Reading an antibody interface on a MarR family regulator

This site asks a binder to cover hydrophobic side chains on helices while also accommodating the charged side chains and backbone groups beside them. The target is a MarR family DNA-binding transcriptional regulator from Bacillota, and the binder is an antibody Fv.

Target sequence: MNSLNNCINYLLTGAQHTVFQYMKKNLAQFDITPIQYGVLGCIWEFDMHNPKDIAAHLGVENSTISGILERMENKGLIRRMIDSTDRRYIYIELTDVSRDLEIPVRTVVTEVDRKVLEIFDEEEKAALKNALRRLYMQSIEEIIQI

Starting Fv: VH: QVQLQESGPGLVKPSETLSLTCTVSGFSISDFNWHWVRQAPGKGLEWLGVIVDGEDTIYNTPFTSRLTISVDTSKNQFSLKLSSVTAADTAVYYCARTFAMLFDHWGQGTLVTVSS VL: EIVLTQSPDFQSVTPKEKVTITCRASQSISFFLHWYQQKPDQSPKLLIKHASKLESGIPSRFSGSGSGTDFTLTINSLEAEDAATYYCQQMHLLLVTFGQGTKLEIK

Structure prediction before any mutation:
């Protein structure tokens, strides 16, 4: 019988909470939340402009992404556009504010990452990130095989 | 179009409380970061504090015992109270917004004089 | 607390001259240093963001440089309308500091 303190879900929840609070505080200087950083990162780094692609990359529901994007548009971070060739497609554009935020925000996030991981040596950091990536890439159907 | 407008008494007696209100239009006070900054006559800008997303406040260290920043979301306003004022608190008081680390909107400023 | 120290405090300048104002931070602030212009009886106006990026609508004679602790604002051919007080500003974990200001006057 696994102890609560050794349950992987509990360990991940606690670790995520600590990292999230530090990330949230640092990103508040830019008036963005961690999930909004995720949306901007999809566009900045991967040229993702389609809401469904962004939702899939971030691991959120399509209904959830719609609310996030609406708030970001109301704050002036993005504009939601209708594709001139197919009016059923929504396309996300950055505002000038968000284009100007890429280097500042990514610099701060890099420093947050360095700071929260400084308790580990380089071998431990690499192992941790690799293990988390492997876990993240699994699907629930593959895990539960009957 | 964001607009900020300071209001309140222009004259305050020593030892009393200075009280100002900033009325915001164009955006919800529940978003962004909203600051008070002051400037004594002939002096530089002095940051007083901020309210973050209409919830959490952070004050400049010299003011932590005397300063209160609060919000009234129903009126889309945020307010400054500075207690136990002296002549040294005579200044032009600005309300301002930061977005993306930057002060992008300022009120016109209001002079508050501390005098008997 | 991060302290920003500007130099000079005051400068009397001739039109068309190149003007340099410095801002020194008490500790590294990377490139998170911003410059503002304040004319008499006006609110401050953003000029330069993140050390070197010119704000939209600001004349190209203004430029900024630096990183870490040492930053520079340059006016590359002073015009009469540039007579004002200039401030550097930083934000770290929502705590804000301004430099003490540099006043430029026309000779």
């Amino acid at each position: 019988m696994n102890s609560l303190n050794n349950c992987i879900n509990y360990l991940l929840t606690g670790a995520q909470h600590t990292v999230f609070q530090y990330m949230k505080k640092n990103l508040a200087q830019f008036d963005i939340t961690p999930i909004q950083y995720g949306v901007l990162g999809c566009i900045w780094e991967f040229d993702m402009h389609n809401p469904k692609d962004i939702a899939a990359h971030l691991g959120v529901e399509n209904s959830t992404i719609s609310g996030i994007l609406e708030r970001m548009e109301n704050k002036g971070l993005i504009r939601r556009m209708i594709d001139s060739t197919d009016r059923r497609y929504i396309y996300i554009e950055l505002t000038d504010v968000s284009r100007d935020l890429e280097i500042p925000v990514r610099t701060v996030v890099t420093e947050v990452d360095r700071k929260v991981l400084e308790i580990f040596d380089e071998e431990e950091k690499a192992a941790l990130k690799n293990a988390l990536r492997r876990l993240y890439m699994q699907s629930i159907e593959e895990i539960i095989q009957i | 179009q964001v607009q900020l407008q300071e209001s309140g008494p222009g004259l305050v007696k020593p030892s009393e409380t200075l009280s100002l209100t900033c009325t915001v239009s164009g955006f919800s006070i529940s978003d962004f970061n909203w600051h008070w900054v002051r400037q004594a006559p002939g002096k530089g800008l002095e940051w007083l504090g901020v309210i973050v997303d209409g919830e959490d406040t952070i004050y400049n260290t010299p003011f932590t015992s005397r300063l209160t920043i609060s919000v009234d979301t129903s009126k889309n306003q945020f307010s400054l109270k500075l207690s136990s004022v002296t002549a040294a608190d005579t200044a032009v008081y600005y309300c301002a917004r930061t977005f993306a680390m930057l002060f992008d909107h300022w009120g016109q400023g209001t002079l508050v004089t501390v005098s008997s | 607390e991060i302290v920003l120290t500007q130099s000079p405090d005051f400068q009397s300048v001739t039109p068309k001259e190149k003007v340099t104002i410095t801002c020194r931070a008490s500790q590294s602030i990377s490139f998170f240093l911003h410059w503002y212009q304040q004319k008499p009886d006006q609110s401050p106006k953003l000029l330069i963001k993140h050390a070197s990026k010119l704000e939209s609508g600001i004349p190209s004679r203004f430029s900024g440089s630096g990183s870490g602790t040492d930053f520079t604002l340059t006016i590359n051919s002073l015009e009469a309308e540039d007579a004002a007080t200039y401030y550097c500003q930083q934000m770290h974990l929502l705590l804000v500091t301004f430099g003490q200001g540099t006043k430029l006057e026309i000779k």

All structures here are computed, and every verdict on binding is a prediction from a modelled interface, not a measurement. Numbering runs sequentially along each chain and follows no antibody scheme. Each mutant is built on and compared with the incumbent, the best design so far.

1. Heavy-chain A100R replaces a CDR-H3 alanine that rests against target Leu101. The mutant ranks far worse than the starting design and is dropped. It has no reliable bound pose, but a long, charged arginine probably cannot fit beside this largely hydrophobic patch.

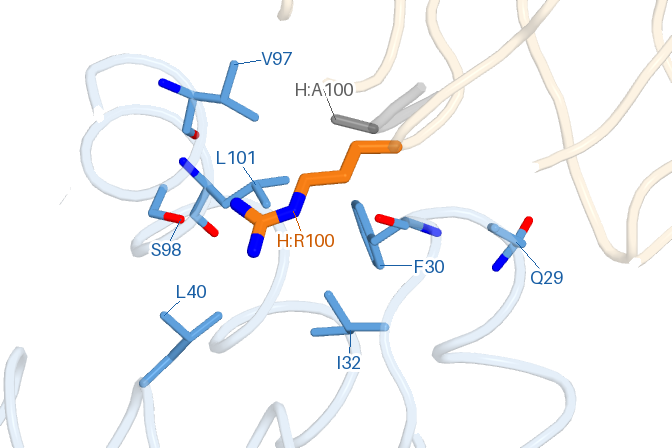
Heavy-chain A100R laid onto the incumbent's pose, with the old side chain gray, the new one orange, and target residues including Phe30, Val97 and Leu101 blue. Each close-up shows one of several predicted models, with close polar atoms joined by dashes; the discussion ignores those that don't recur across predictions.

2. Heavy-chain N33F+A100V changes the alanine next to target Leu101 along with a CDR-H1 asparagine that hydrogen-bonds to the backbone of target Ala28. The pair comes out far behind in the prediction, so the start stays. The binding geometry is uncertain. Phenylalanine cannot supply that hydrogen bond and branched valine may crowd the loop, but their effects cannot be separated.

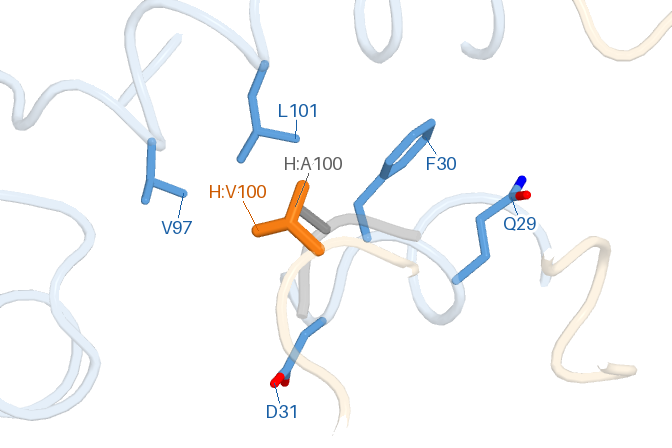
Heavy-chain A100V with target Phe30, Asp31, Val97 and Leu101.

3. Heavy-chain F32N swaps a CDR-H1 ring lying against target Asp31 and Lys75 for a small amide. It scores below the incumbent and is set aside. No dependable pose emerges; the ring likely offers a broad surface to the lysine's hydrocarbon stem that asparagine cannot match.

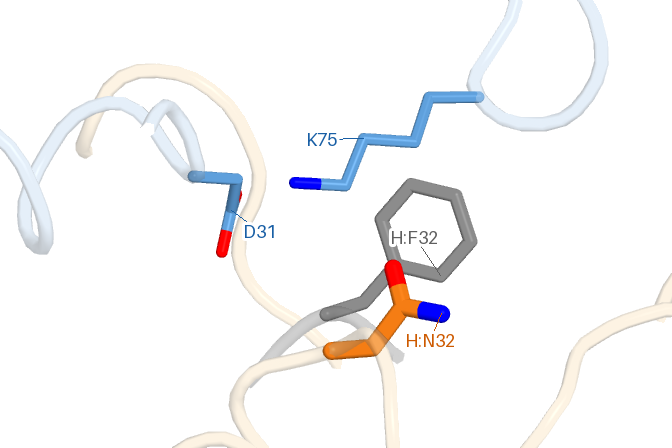
Heavy-chain F32N with target Asp31 and Lys75.

4. Heavy-chain T98I alters a CDR-H3 threonine that only grazes target Asp31. The replacement is predicted to weaken binding, and threonine stays. Without a trustworthy pose, contacts cannot explain this, though the hydroxyl or the smaller size may help shape the loop.

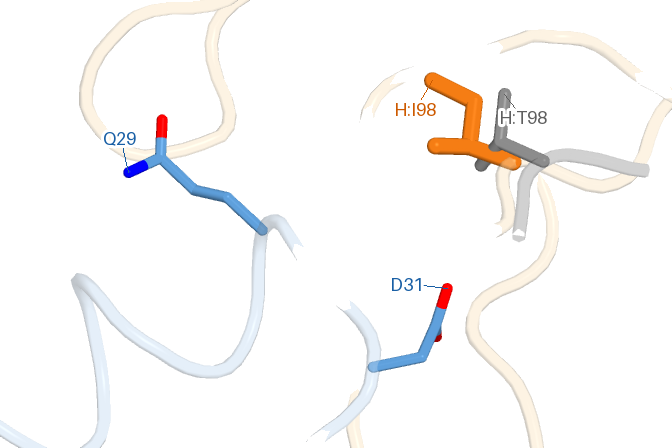
Heavy-chain T98I with target Gln29 and Asp31.

5. Heavy-chain A100G + light-chain H92D removes the methyl touching target Leu101 and changes a CDR-L3 histidine that brushes target Gln29. The modelled interface improves greatly, making this the incumbent. The backbone of heavy-chain Gly100 now hydrogen-bonds to target Asp31, while light-chain Asp92 still only skims target Gln29. Glycine may let the loop settle closer, which fits the poor showing of the arginine and valine mutants, but neither replacement is tested alone.

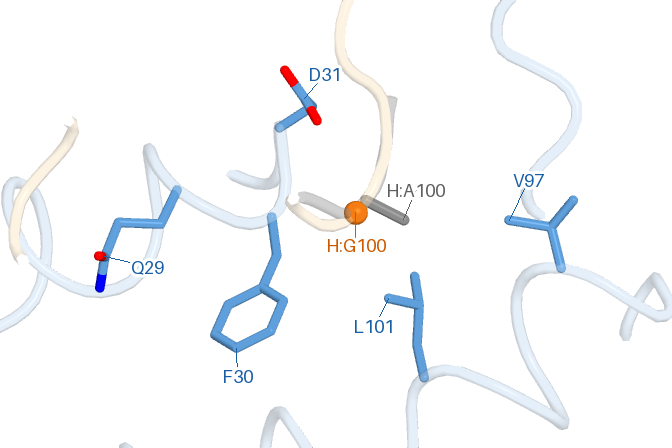
Heavy-chain A100G with target Phe30, Asp31, Val97 and Leu101.

6. Light-chain K49I replaces a framework lysine that forms a salt bridge with target Asp100. The mutant ranks worse, so lysine is kept. Isoleucine makes no lasting target contact, and packing also disappears between light-chain Lys53 and target Asp100, and between light-chain Leu93 and target Asn26. Losing the charge pair is the likeliest cause.

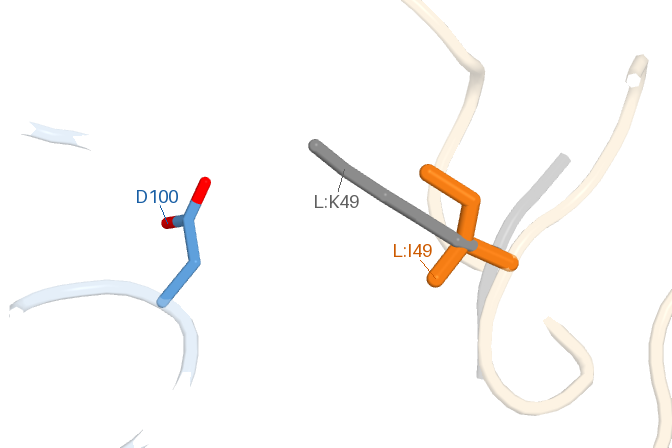
Light-chain K49I with target Asp100.

7. Heavy-chain N33E+T98L changes the threonine at the edge of target Asp31 and the asparagine that, in the incumbent, hydrogen-bonds to target Asp31 as well as the Ala28 backbone. It scores far below the incumbent and is discarded. The complex cannot be placed with confidence. Glutamate would plausibly repel the aspartate and lacks asparagine's side-chain donor, although leucine may share the blame, given the result with isoleucine there.

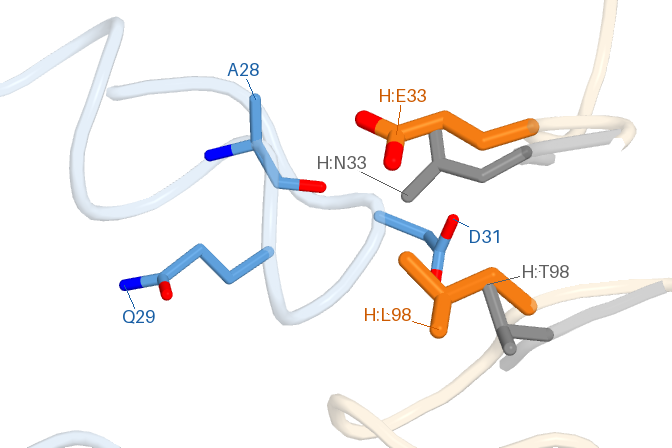
Heavy-chain N33E+T98L laid onto the incumbent's pose, with target Ala28, Gln29 and Asp31.

8. Light-chain M91E puts a carboxylate in place of a CDR-L3 methionine that leans on target Gln29. The modelled interface deteriorates, and methionine remains. Glutamate still touches that glutamine, but light-chain Lys53 and Leu93 lose their packing against target Asp100 and Asn26, respectively. Partly burying a charge with no opposite charge to meet it may be the cost.

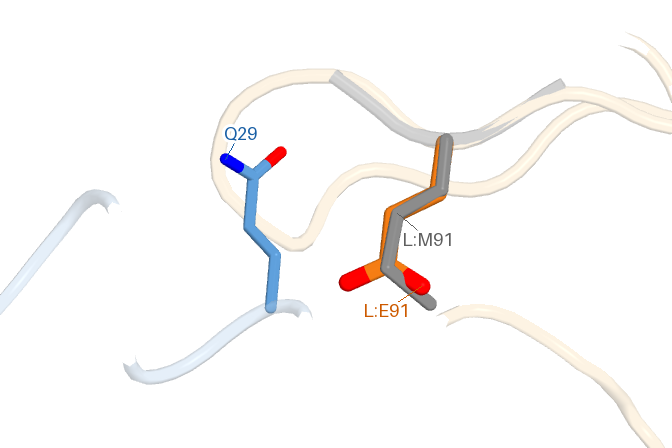
Light-chain M91E with target Gln29.

9. Heavy-chain V52F enlarges a CDR-H2 valine that just reaches target Ala28. The prediction is about level, so the incumbent stands. The ring does settle against that alanine, but the extra contact apparently brings little net benefit.

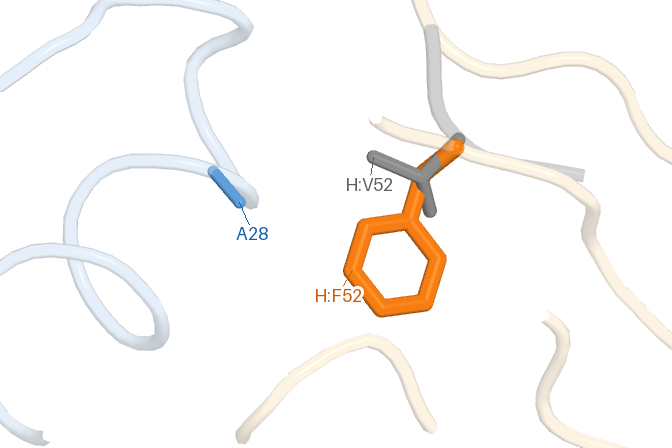
Heavy-chain V52F with target Ala28.

10. Heavy-chain W34L shrinks a CDR-H1 tryptophan that has no consistent contact with the target. This mutant comes out ahead in the prediction and becomes the incumbent. Leucine does not engage the target either, and light-chain Leu93 loses its packing against target Asn26, so the contacts do not explain the gain. An indirect adjustment of the neighbouring CDR-H1 residues is one possibility.

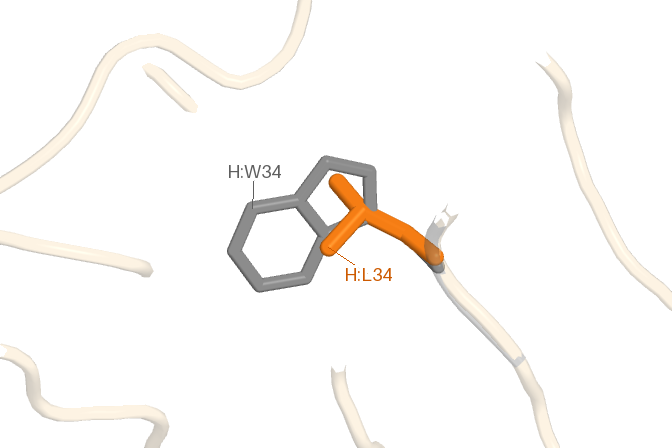
Heavy-chain W34L, with no target residue near enough to draw.

11. Light-chain K53L replaces a CDR-L2 lysine that lies against target Asp100 and forms a salt bridge with it. The ranking is essentially unchanged, and the replacement is not carried forward. Leucine has no persistent target contact, which suggests that this salt bridge matters less than the one from light-chain Lys49.

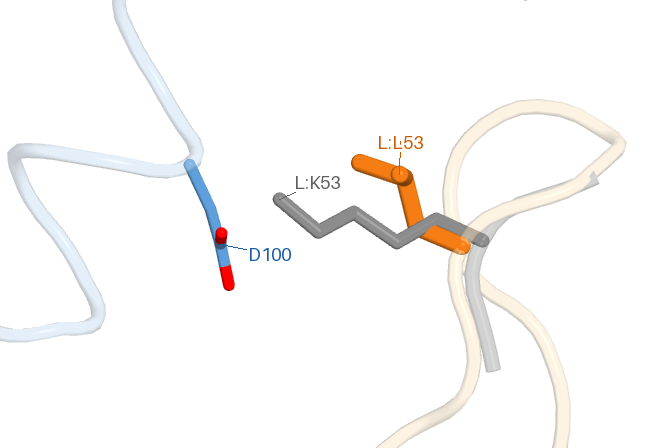
Light-chain K53L with target Asp100.

12. Heavy-chain G100L + light-chain F32L changes the glycine whose backbone bonds to target Asp31 and a CDR-L1 ring covering target Pro104, Thr107 and Val108. Together they are predicted to weaken binding sharply, and neither is kept. No convincing pose is found. Crowding at heavy-chain position 100 would match the earlier mutants, but reduced coverage of the helix could also contribute.

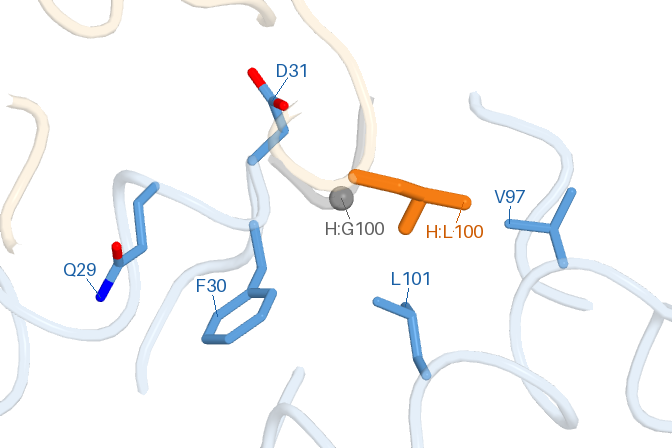
Heavy-chain G100L with target Phe30, Asp31, Val97 and Leu101.

13. Heavy-chain F99I + light-chain M91N replaces the CDR-H3 ring nestled against target Asp31, Leu77 and Val97, plus the methionine on target Gln29. The mutant ranks far worse, leaving the incumbent in place. Its bound arrangement is unresolved. Both new side chains are shorter and may leave gaps, though the loss cannot be assigned to either alone.

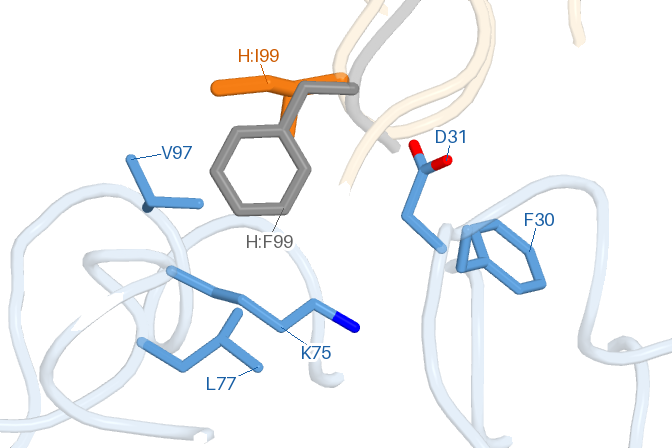
Heavy-chain F99I with target Asp31, Leu77 and Val97.

14. Light-chain H50F exchanges a CDR-L2 histidine sitting against target Pro104 for a nonpolar ring. It scores above the incumbent and takes its place. Phenylalanine keeps the proline contact and also reaches target Leu101, so a slightly larger, more hydrophobic ring probably suits this patch better.

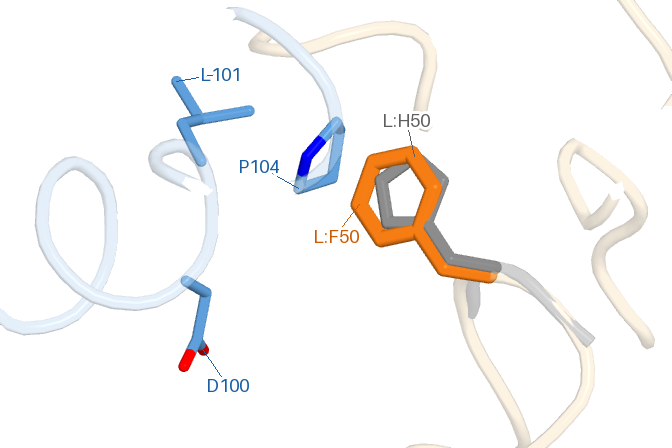
Light-chain H50F with target Asp100, Leu101 and Pro104.

The best design overall carries heavy-chain W34L+A100G and light-chain H50F+H92D. It ranks far better than the start, and its interface is predicted with confidence.

Final Fv: VH: QVQLQESGPGLVKPSETLSLTCTVSGFSISDFNLHWVRQAPGKGLEWLGVIVDGEDTIYNTPFTSRLTISVDTSKNQFSLKLSSVTAADTAVYYCARTFGMLFDHWGQGTLVTVSS VL: EIVLTQSPDFQSVTPKEKVTITCRASQSISFFLHWYQQKPDQSPKLLIKFASKLESGIPSRFSGSGSGTDFTLTINSLEAEDAATYYCQQMDLLLVTFGQGTKLEIK

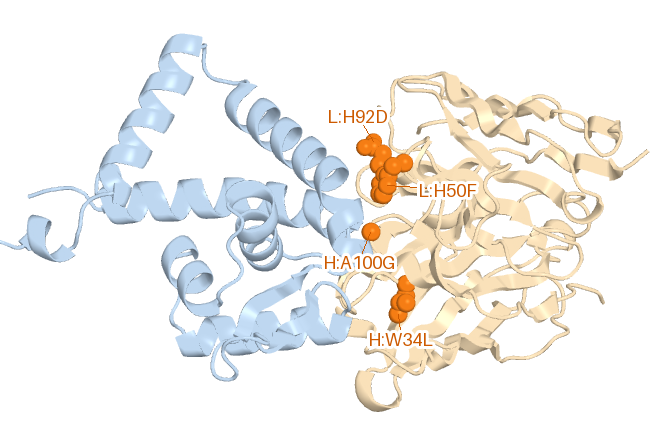
The whole final complex, with the target pale blue, the binder pale orange, and side chains that differ from the start as orange spheres.

Around target Asp31, the predictions favor close hydrogen bonding flanked by aromatic rings. On the heavy chain, that means glycine at 100, a neutral amide at 33, Phe32 against target Lys75, and Phe99 against target Leu77 and Val97, with threonine retained at 98. The evidence for Gly100, Asn33 and Phe99 comes from paired replacements and is therefore less direct. Heavy-chain Met101 and light-chain Met91, Leu93 and Leu94 surround target Gln29 with uncharged side chains, though only Met91 is varied.

Along the target helix from Asp100 to Val108, the predictions favor a nonpolar ring at light-chain position 50, alongside the retained light-chain Phe31 and Phe32, and a positive charge at light-chain 49. Light-chain 53 and heavy-chain 52 look more tolerant, while leucine is preferred to tryptophan at heavy-chain 34 without steady target contact. The changes to avoid, on these predictions, are bulk at heavy-chain 100, a negative charge at light-chain 91 or probably heavy-chain 33, and smaller side chains in place of the contacting rings.